Substitutions in a minibinder against a (2Fe-2S) ferredoxin domain protein

A serine on a strand near the target's N-terminus lay at one edge of the site, beside a patch of leucines, alanine and valine. The target was a (2Fe-2S) ferredoxin domain-containing protein from Acidobacteriota, possibly a single domain of it, and the binder had 81 residues. All structures and binding changes here were computed, not observed.

Target sequence: MSKLRKLSAHVLVCNHITCLRRGGKASAKTLKRALKDRDLSAQVLVTKVKCLDQCGRGPVMVVYPDGVWYGGVDEETARAIVREHLEEGHAVEKRVLHDMRDGEKK

Starting binder: SLNVSAFERMEIRRQLYRVSQLLSDPGEKERLRVVQKAVFKGDDIAPDDRAAVKAILRRAAQHLLKSPADRAMAYYIIRRL

Folding the sequences together gives this model.
């Protein structure tokens, strides 16, 4: 068994003071709780990082391998990321800052 | 289970979602959702769900999907299932 073999997604969570002041700690906690509730903890690694250089749009989270960057991630958005993006396979469009998968100009 | 990379699983799931958005039947949508989750988790896919999704994808490739790339991806998934 290897946690890496089951891994389908890696979520990076901005832990910069600016994001934390906007409620980023609560959003990260809610994200992890939603993963456990939906039995996705083995497939999703959540890593706190110091800064994702988008803190003016915080709280910021990024989902890989998809390459989808989210801003304004409150607890409701964190729950939506787990259900809609991670479980159902489609981005939470109104909170997307950037989707690295898109080949089209916006 | 499909035994494919995380990136390929992500691309398969995008296609299944794209096809699901073109369907009107809740039962077919649910079949796609079950398979999407199994792909994300790396779980085995039940033979009935596998057969149903293959039929849905064939119909989508022939009648619903307009992009050649989307059609090709649908046929790819059919072969992998």
């Amino acid at each position: 068994m290897s946690k890496l073999r089951k891994l389908s997604a890696h979520v990076l969570v901005c832990n910069h003071i600016t994001c934390l002041r906007r409620g980023g700690k609560a959003s990260a906690k809610t994200l992890k709780r939603a993963l456990k509730d939906r039995d996705l903890s083995a497939q999703v690694l959540v890593t706190k990082v110091k800064c994702l250089d988008q803190c003016g749009r915080g709280p910021v989270m990024v989902v890989y391998p998809d390459g989808v960057w989210y801003g304004g991630v409150d607890e409701e958005t964190a729950r939506a990321i787990v259900r809609e993006h991670l479980e159902e396979g489609h981005a939470v469009e109104k909170r997307v800052l950037h989707d690295m998968r898109d080949g089209e100009k916006k | 289970s499909l035994n494919v990379s995380a990136f390929e699983r992500m691309e398969i799931r995008r296609q299944l979602y794209r096809v699901s958005q073109l369907l009107s039947d809740p039962g077919e949508k649910e079949r796609l959702r079950v398979v999407q989750k199994a792909v994300f988790k790396g779980d085995d896919i039940a033979p009935d769900d596998r057969a149903a999704v293959k039929a849905i994808l064939r119909r989508a490739a022939q009648h619903l999907l307009k992009s050649p790339a989307d059609r090709a991806m649908a046929y790819y998934i059919i072969r992998r299932l």

That serine was Ser8. Binder helix 2 met it and the neighbouring patch, while helix 1 reached from Ser8 to the target's Asp66, His90 and Arg101. Each trial was compared with the parent, the best design up to that point.

Trial 1 changed lysine 41 to arginine and glycine 42 to arginine, and predicted binding improved greatly. On helix 2, Lys41 had formed a salt bridge with target Asp39; Arg41 bridged to Glu87 and hydrogen-bonded to the backbone of Arg38 and Asp39. In the following loop, Gly42 had made no lasting contact, whereas Arg42 bonded to Ser8 and the backbone of Lys6 and Leu7. Arginine's multiple hydrogen-bond donors probably suited these exposed carbonyls, though neither substitution was tested alone. Both were carried forward.

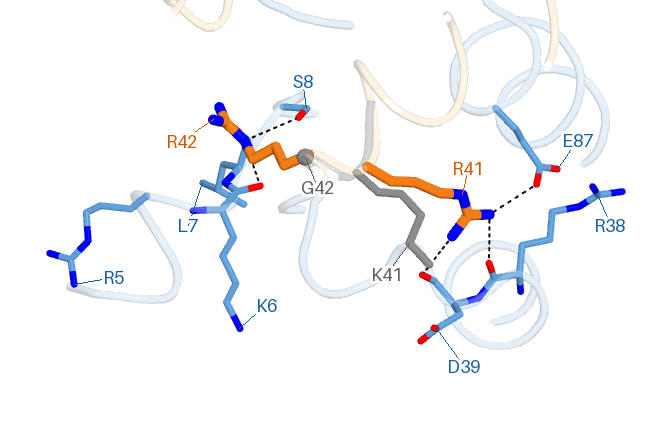
Lysine 41 and glycine 42 to arginine, with old side chains gray, new ones orange and target residues, including Lys6, Ser8, Asp39 and Glu87, blue. Here and below, any dashes link polar atoms that lie close in one sampled model; the text counts only contacts that most of the models share.

In trial 2, with glutamate 11 to phenylalanine and phenylalanine 40 to tyrosine, the modelled interface was far less stable. The variant could not be placed reliably on the target. Glu11, on helix 1, had only grazed target Arg101, but Phe40, on helix 2, had rested against Ala9, Leu40, Val44 and Leu86. A hydroxyl might fit poorly in that nonpolar patch, although either substitution could have been responsible.

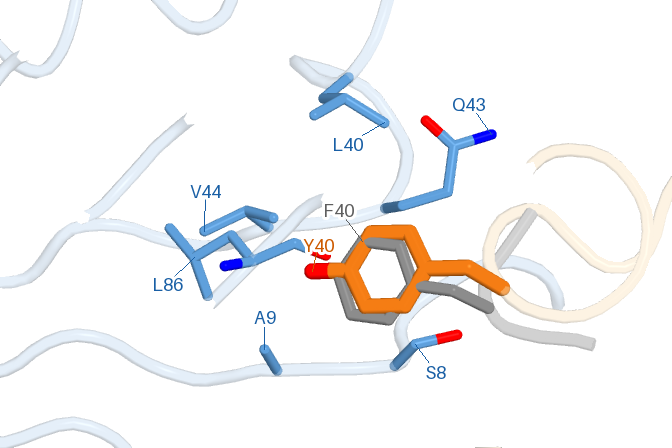
Phenylalanine 40 to tyrosine, with target Ala9, Leu40, Val44 and Leu86.

Trial 3 made two changes, arginine 14 to glutamine and lysine 37 to arginine, and the predicted outcome was an improvement. On helix 1, Arg14 had paired with target Asp102 but sat near the like-charged Arg101; neutral Gln14 gave up both the salt bridge and the repulsion. On helix 2, Arg37 still lay against Glu87 but moved its salt bridge to Glu88. Either change might explain the gain, and both entered the parent.

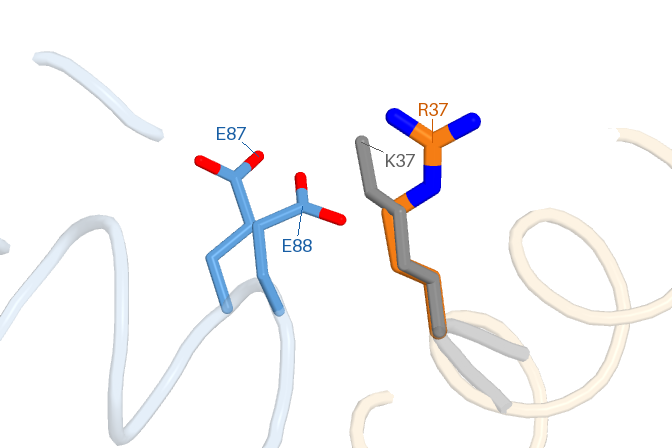
Lysine 37 to arginine, with target Glu87 and Glu88.

The trial 4 sequence, containing arginine 13 to lysine, was predicted to bind far more loosely. No dependable complex emerged. From helix 1, Arg13 had hydrogen-bonded to the backbone of target Leu86 and Glu87, at the end of a helix. Lysine kept the charge, so the reach and branched donors of the guanidinium group probably mattered.

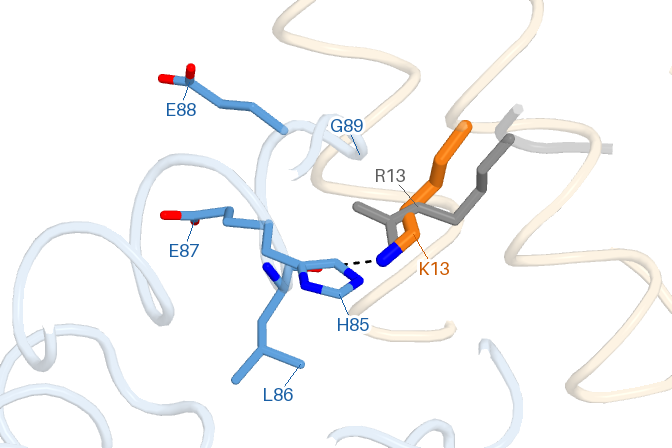
Arginine 13 to lysine, with target Leu86, Glu87 and Glu88.

When trial 5 changed methionine 10 to tyrosine, computed recognition of the target deteriorated sharply. Met10, on helix 1, had lain against target Asp66 and Arg101. Tyr10 contacted Pro65 and Asp66 and hydrogen-bonded to Arg101, but binder Arg42 lost its bond to Ser8. The rigid ring may have shifted the binder where flexible methionine could adapt.

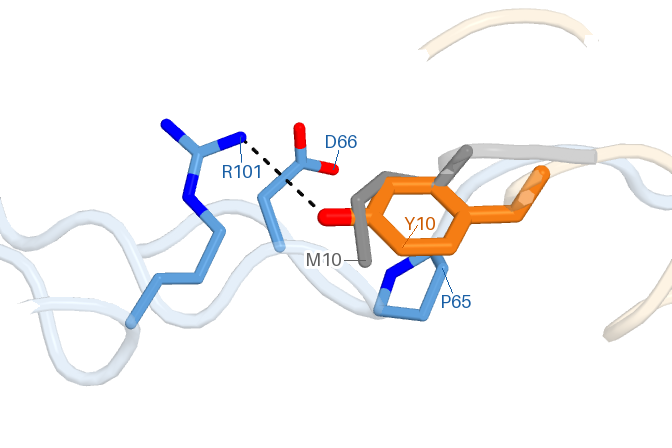
Methionine 10 to tyrosine, with target Pro65, Asp66 and Arg101.

With arginine 33 to alanine and phenylalanine 40 to isoleucine in trial 6, the binder's predicted hold loosened greatly. Ala33, on helix 2, lost the salt bridge to target Glu88. Ile40 kept Ser8, Leu40 and Leu86 but no longer reached Ala9, Gln43 or Val44, and binder Arg13 lost its bond to Glu87. An underfilled patch was a likely cause, though the missing charge could have contributed.

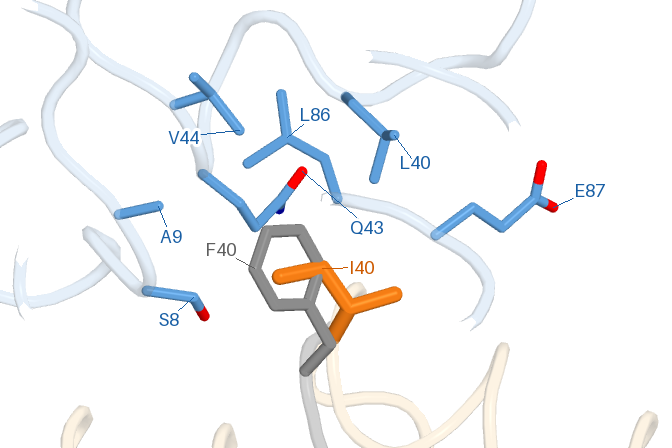
Phenylalanine 40 to isoleucine, with target Ser8, Ala9, Leu40, Val44 and Leu86.

For trial 7, alanine 6 to asparagine with methionine 10 to phenylalanine, the takeaway was much weaker predicted binding. The variant found no trustworthy placement. Ala6, on helix 1, had only brushed target Leu7, Ser8 and Pro65. A ring at position 10 may again have fitted badly, but the larger, polar Asn6 could not be excluded.

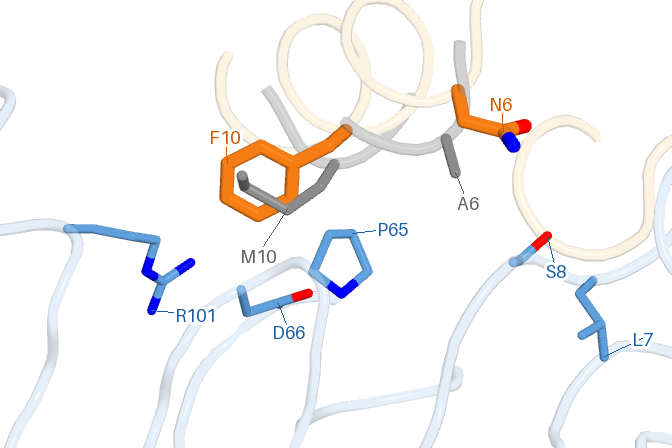
Methionine 10 to phenylalanine and alanine 6 to asparagine, with target Leu7, Pro65, Asp66 and Arg101.

After arginine 33 to lysine and glutamine 36 to arginine in trial 8, the modelled interface was about as stable as before. Lys33 touched target Glu88 without the former salt bridge. Further along helix 2, Gln36 had bonded to the backbone of Glu87, and Arg36 bonded to that of Glu88. This edge seemed to accept different polar arrangements, and the parent stayed.

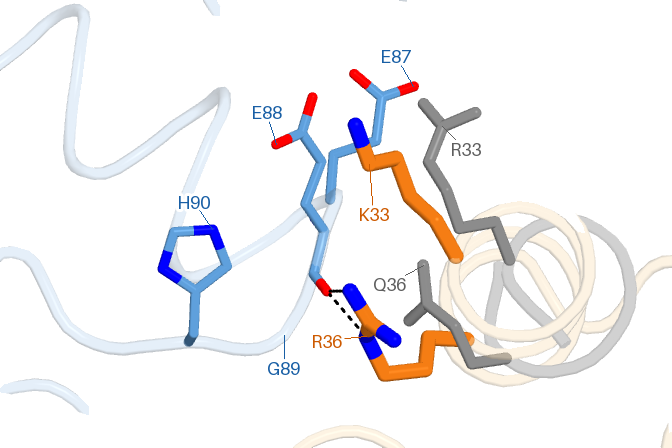
Glutamine 36 to arginine and arginine 33 to lysine, with target Glu87 and Glu88.

Trial 9 introduced alanine 6 to isoleucine and phenylalanine 40 to serine, and the result was a steep decline in predicted binding. The binder's position became uncertain. Small, polar serine could hardly cover the target's nonpolar patch, while isoleucine added bulk near Leu7 and Pro65; this trial could not separate the two effects.

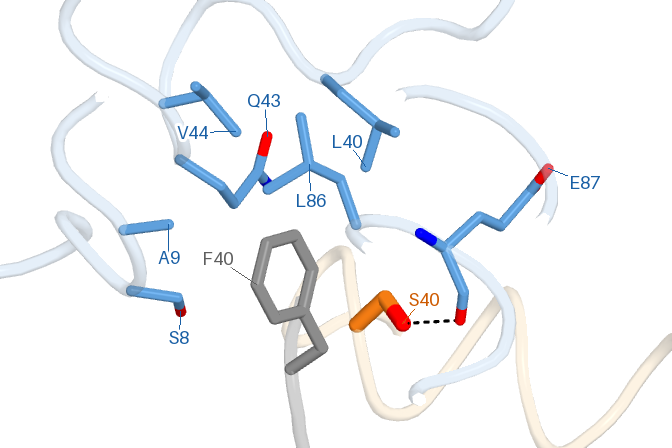
Phenylalanine 40 to serine, with target Ala9, Leu40, Val44 and Leu86.

Carrying phenylalanine 40 to leucine and arginine 42 to lysine, the trial 10 sequence was expected to bind much more loosely. It yielded no credible complex. Leucine offered the patch less surface, and lysine had fewer donors for target Lys6, Leu7 and Ser8, so either could have weakened the interface.

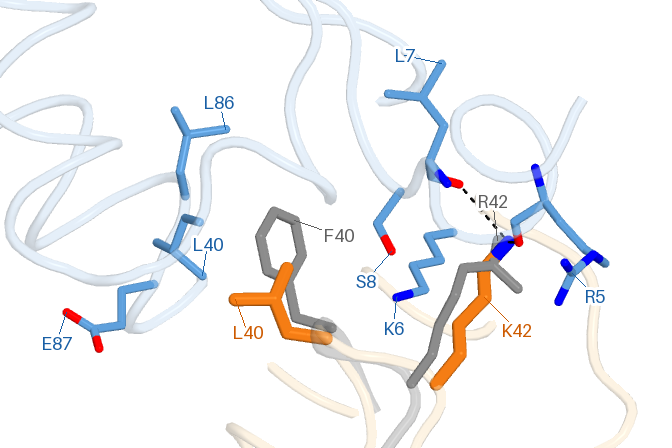
Phenylalanine 40 to leucine and arginine 42 to lysine, with target Lys6, Ser8, Leu40 and Leu86.

Once glutamine 36 became asparagine in trial 11, predicted recognition improved. The shorter Asn36 gave up the bond to the backbone of target Glu87 and only skimmed Glu88 and Gly89. Meanwhile, binder Arg37 settled against Glu88, and Gln14 against Arg101. The shorter side chain may have let other residues seat better, though the contacts did not fully explain the gain. Asn36 was carried forward.

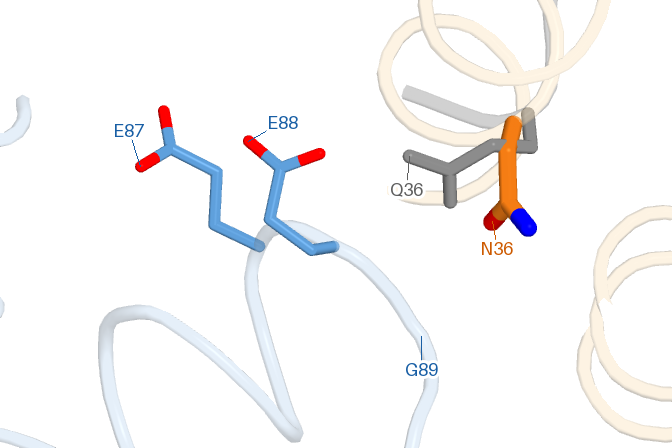
Glutamine 36 to asparagine, with target Glu87, Glu88 and Gly89.

With phenylalanine 40 to serine alone in trial 12, the computed hold loosened drastically. Again the binder could not be positioned with confidence. Removing the ring from the target's nonpolar patch was therefore enough for a loss like that of trial 9.

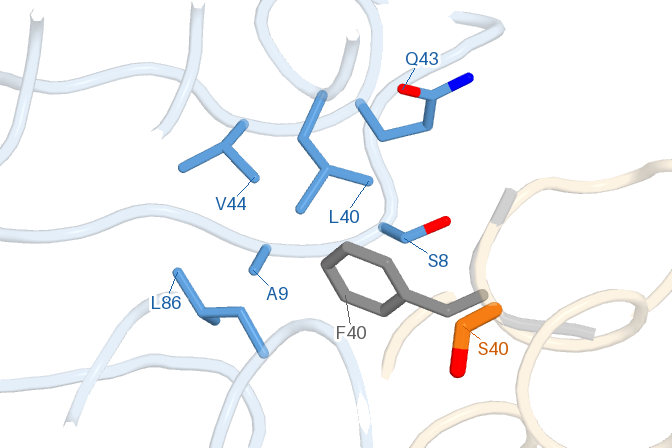
Phenylalanine 40 to serine, laid onto the earlier design's pose, with target Ala9, Leu40, Val44 and Leu86.

The takeaway for trial 13, arginine 18 to lysine, was that predicted binding held steady. Neither side chain at this helix 1 position made a persistent target contact, which probably explained why a swap so costly at position 13 was tolerated. The parent was retained.

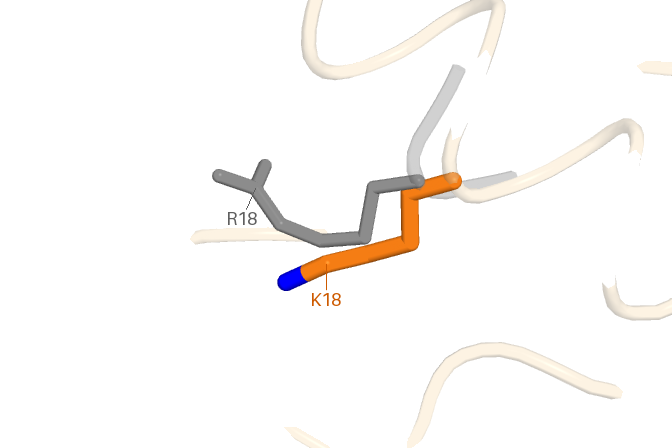
Arginine 18 to lysine, with no target residue near enough to draw.

After arginine 13 to methionine in trial 14, the predicted interface was much less stable. Met13 lay against target Glu87 and Gly89 but could not donate Arg13's hydrogen bonds. New bonds from binder Gln14 to Arg101 and Asn36 to Glu88 did not compensate. Together with trial 4, this suggested that neither a long side chain nor charge alone could replace the guanidinium.

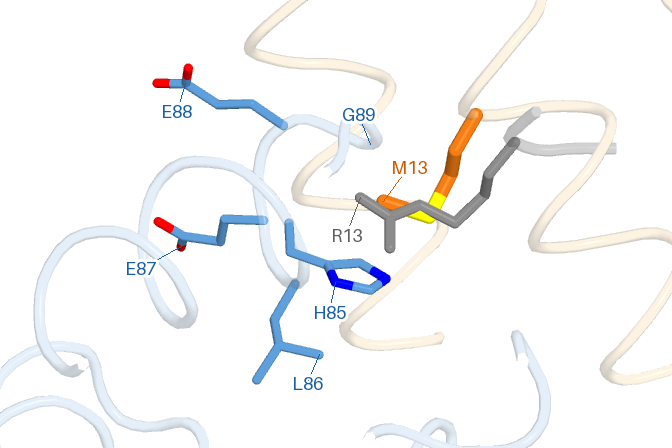
Arginine 13 to methionine, with target Leu86, Glu87 and Gly89.

Trial 15 changed aspartate 48 to serine and leucine 64 to lysine, with essentially no change in predicted binding. Both positions lay on helix 3 and had no regular target contact before or after, so the altered charge presumably mattered little. Neither substitution was kept.

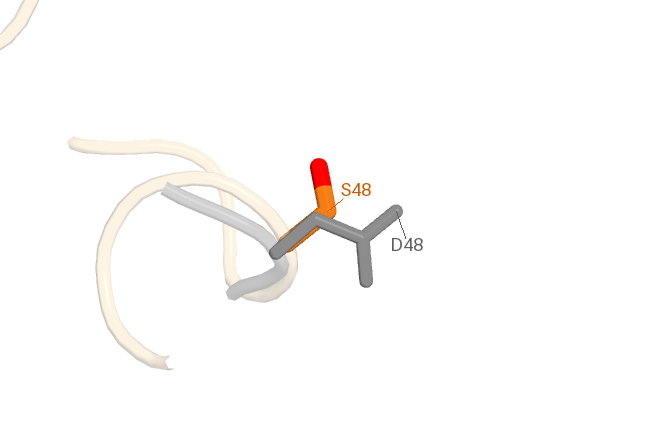
Aspartate 48 to serine, with no target residue within drawing distance.

The trial 16 sequence, with alanine 6 to phenylalanine and methionine 10 to asparagine, bound far more loosely in the prediction. Phe6 pressed against target Leu7, Ser8 and Pro65. Asn10 touched Pro65 and hydrogen-bonded to Asp66 but lost Arg101. Crowding at position 6 or the loss of methionine's long, flexible chain might have outweighed the new contacts.

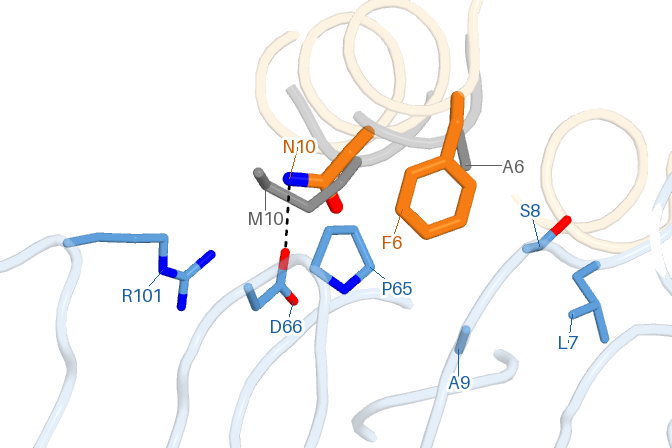
Alanine 6 to phenylalanine and methionine 10 to asparagine, with target Leu7, Pro65, Asp66 and Arg101.

When trial 17 changed only phenylalanine 40 to leucine, computed recognition deteriorated severely. No reliable placement remained. Hydrophobicity alone apparently could not replace the broad ring spanning the target's patch. The loss in trial 10 therefore said little about Lys42.

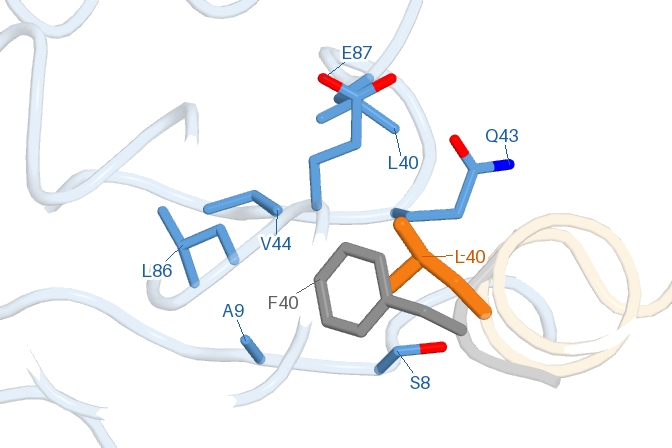
Phenylalanine 40 to leucine, with target Ala9, Leu40, Val44 and Leu86.

The best design came from trial 11 and carried Gln14, Asn36, Arg37, Arg41 and Arg42. Its interface was modelled with confidence, and it was predicted to bind far better than the starting design.

Final binder: SLNVSAFERMEIRQQLYRVSQLLSDPGEKERLRVVNRAVFRRDDIAPDDRAAVKAILRRAAQHLLKSPADRAMAYYIIRRL

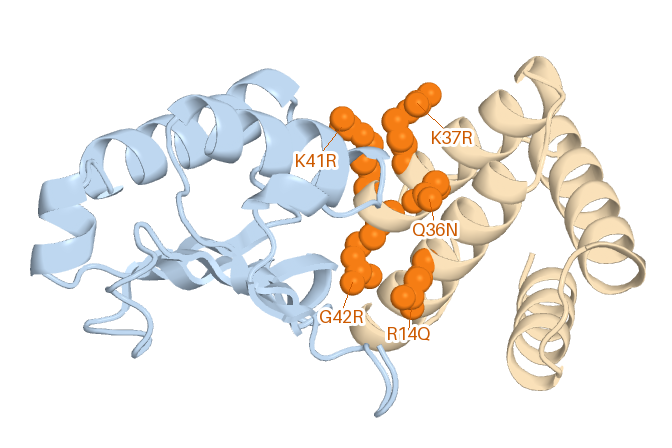
The final complex, with the target pale blue, the binder pale orange and side chains that differ from the start as orange spheres.

The predictions favored a binder with phenylalanine at position 40, covering target Ala9, Leu40, Val44 and Leu86, and arginine at position 13, bonding to the backbone of Leu86 and Glu87. They favored flexible methionine at position 10, against Asp66 and Arg101. Arginines at 41 and 42 were favored as a pair, reaching the target's backbone on either side of the patch, as were neutral Gln14 beside Arg101 and Arg37 beside Glu88. A short asparagine suited position 36. Binder Tyr17 contacted His90 but was never varied.

The predictions argued against smaller side chains at position 40, lysine or methionine at 13, and tyrosine at 10. Tyrosine at 40, phenylalanine or asparagine at 10, and larger residues at 6 also fared badly, though only alongside other substitutions. The changes tried away from the interface, at positions 18, 48 and 64, made little predicted difference.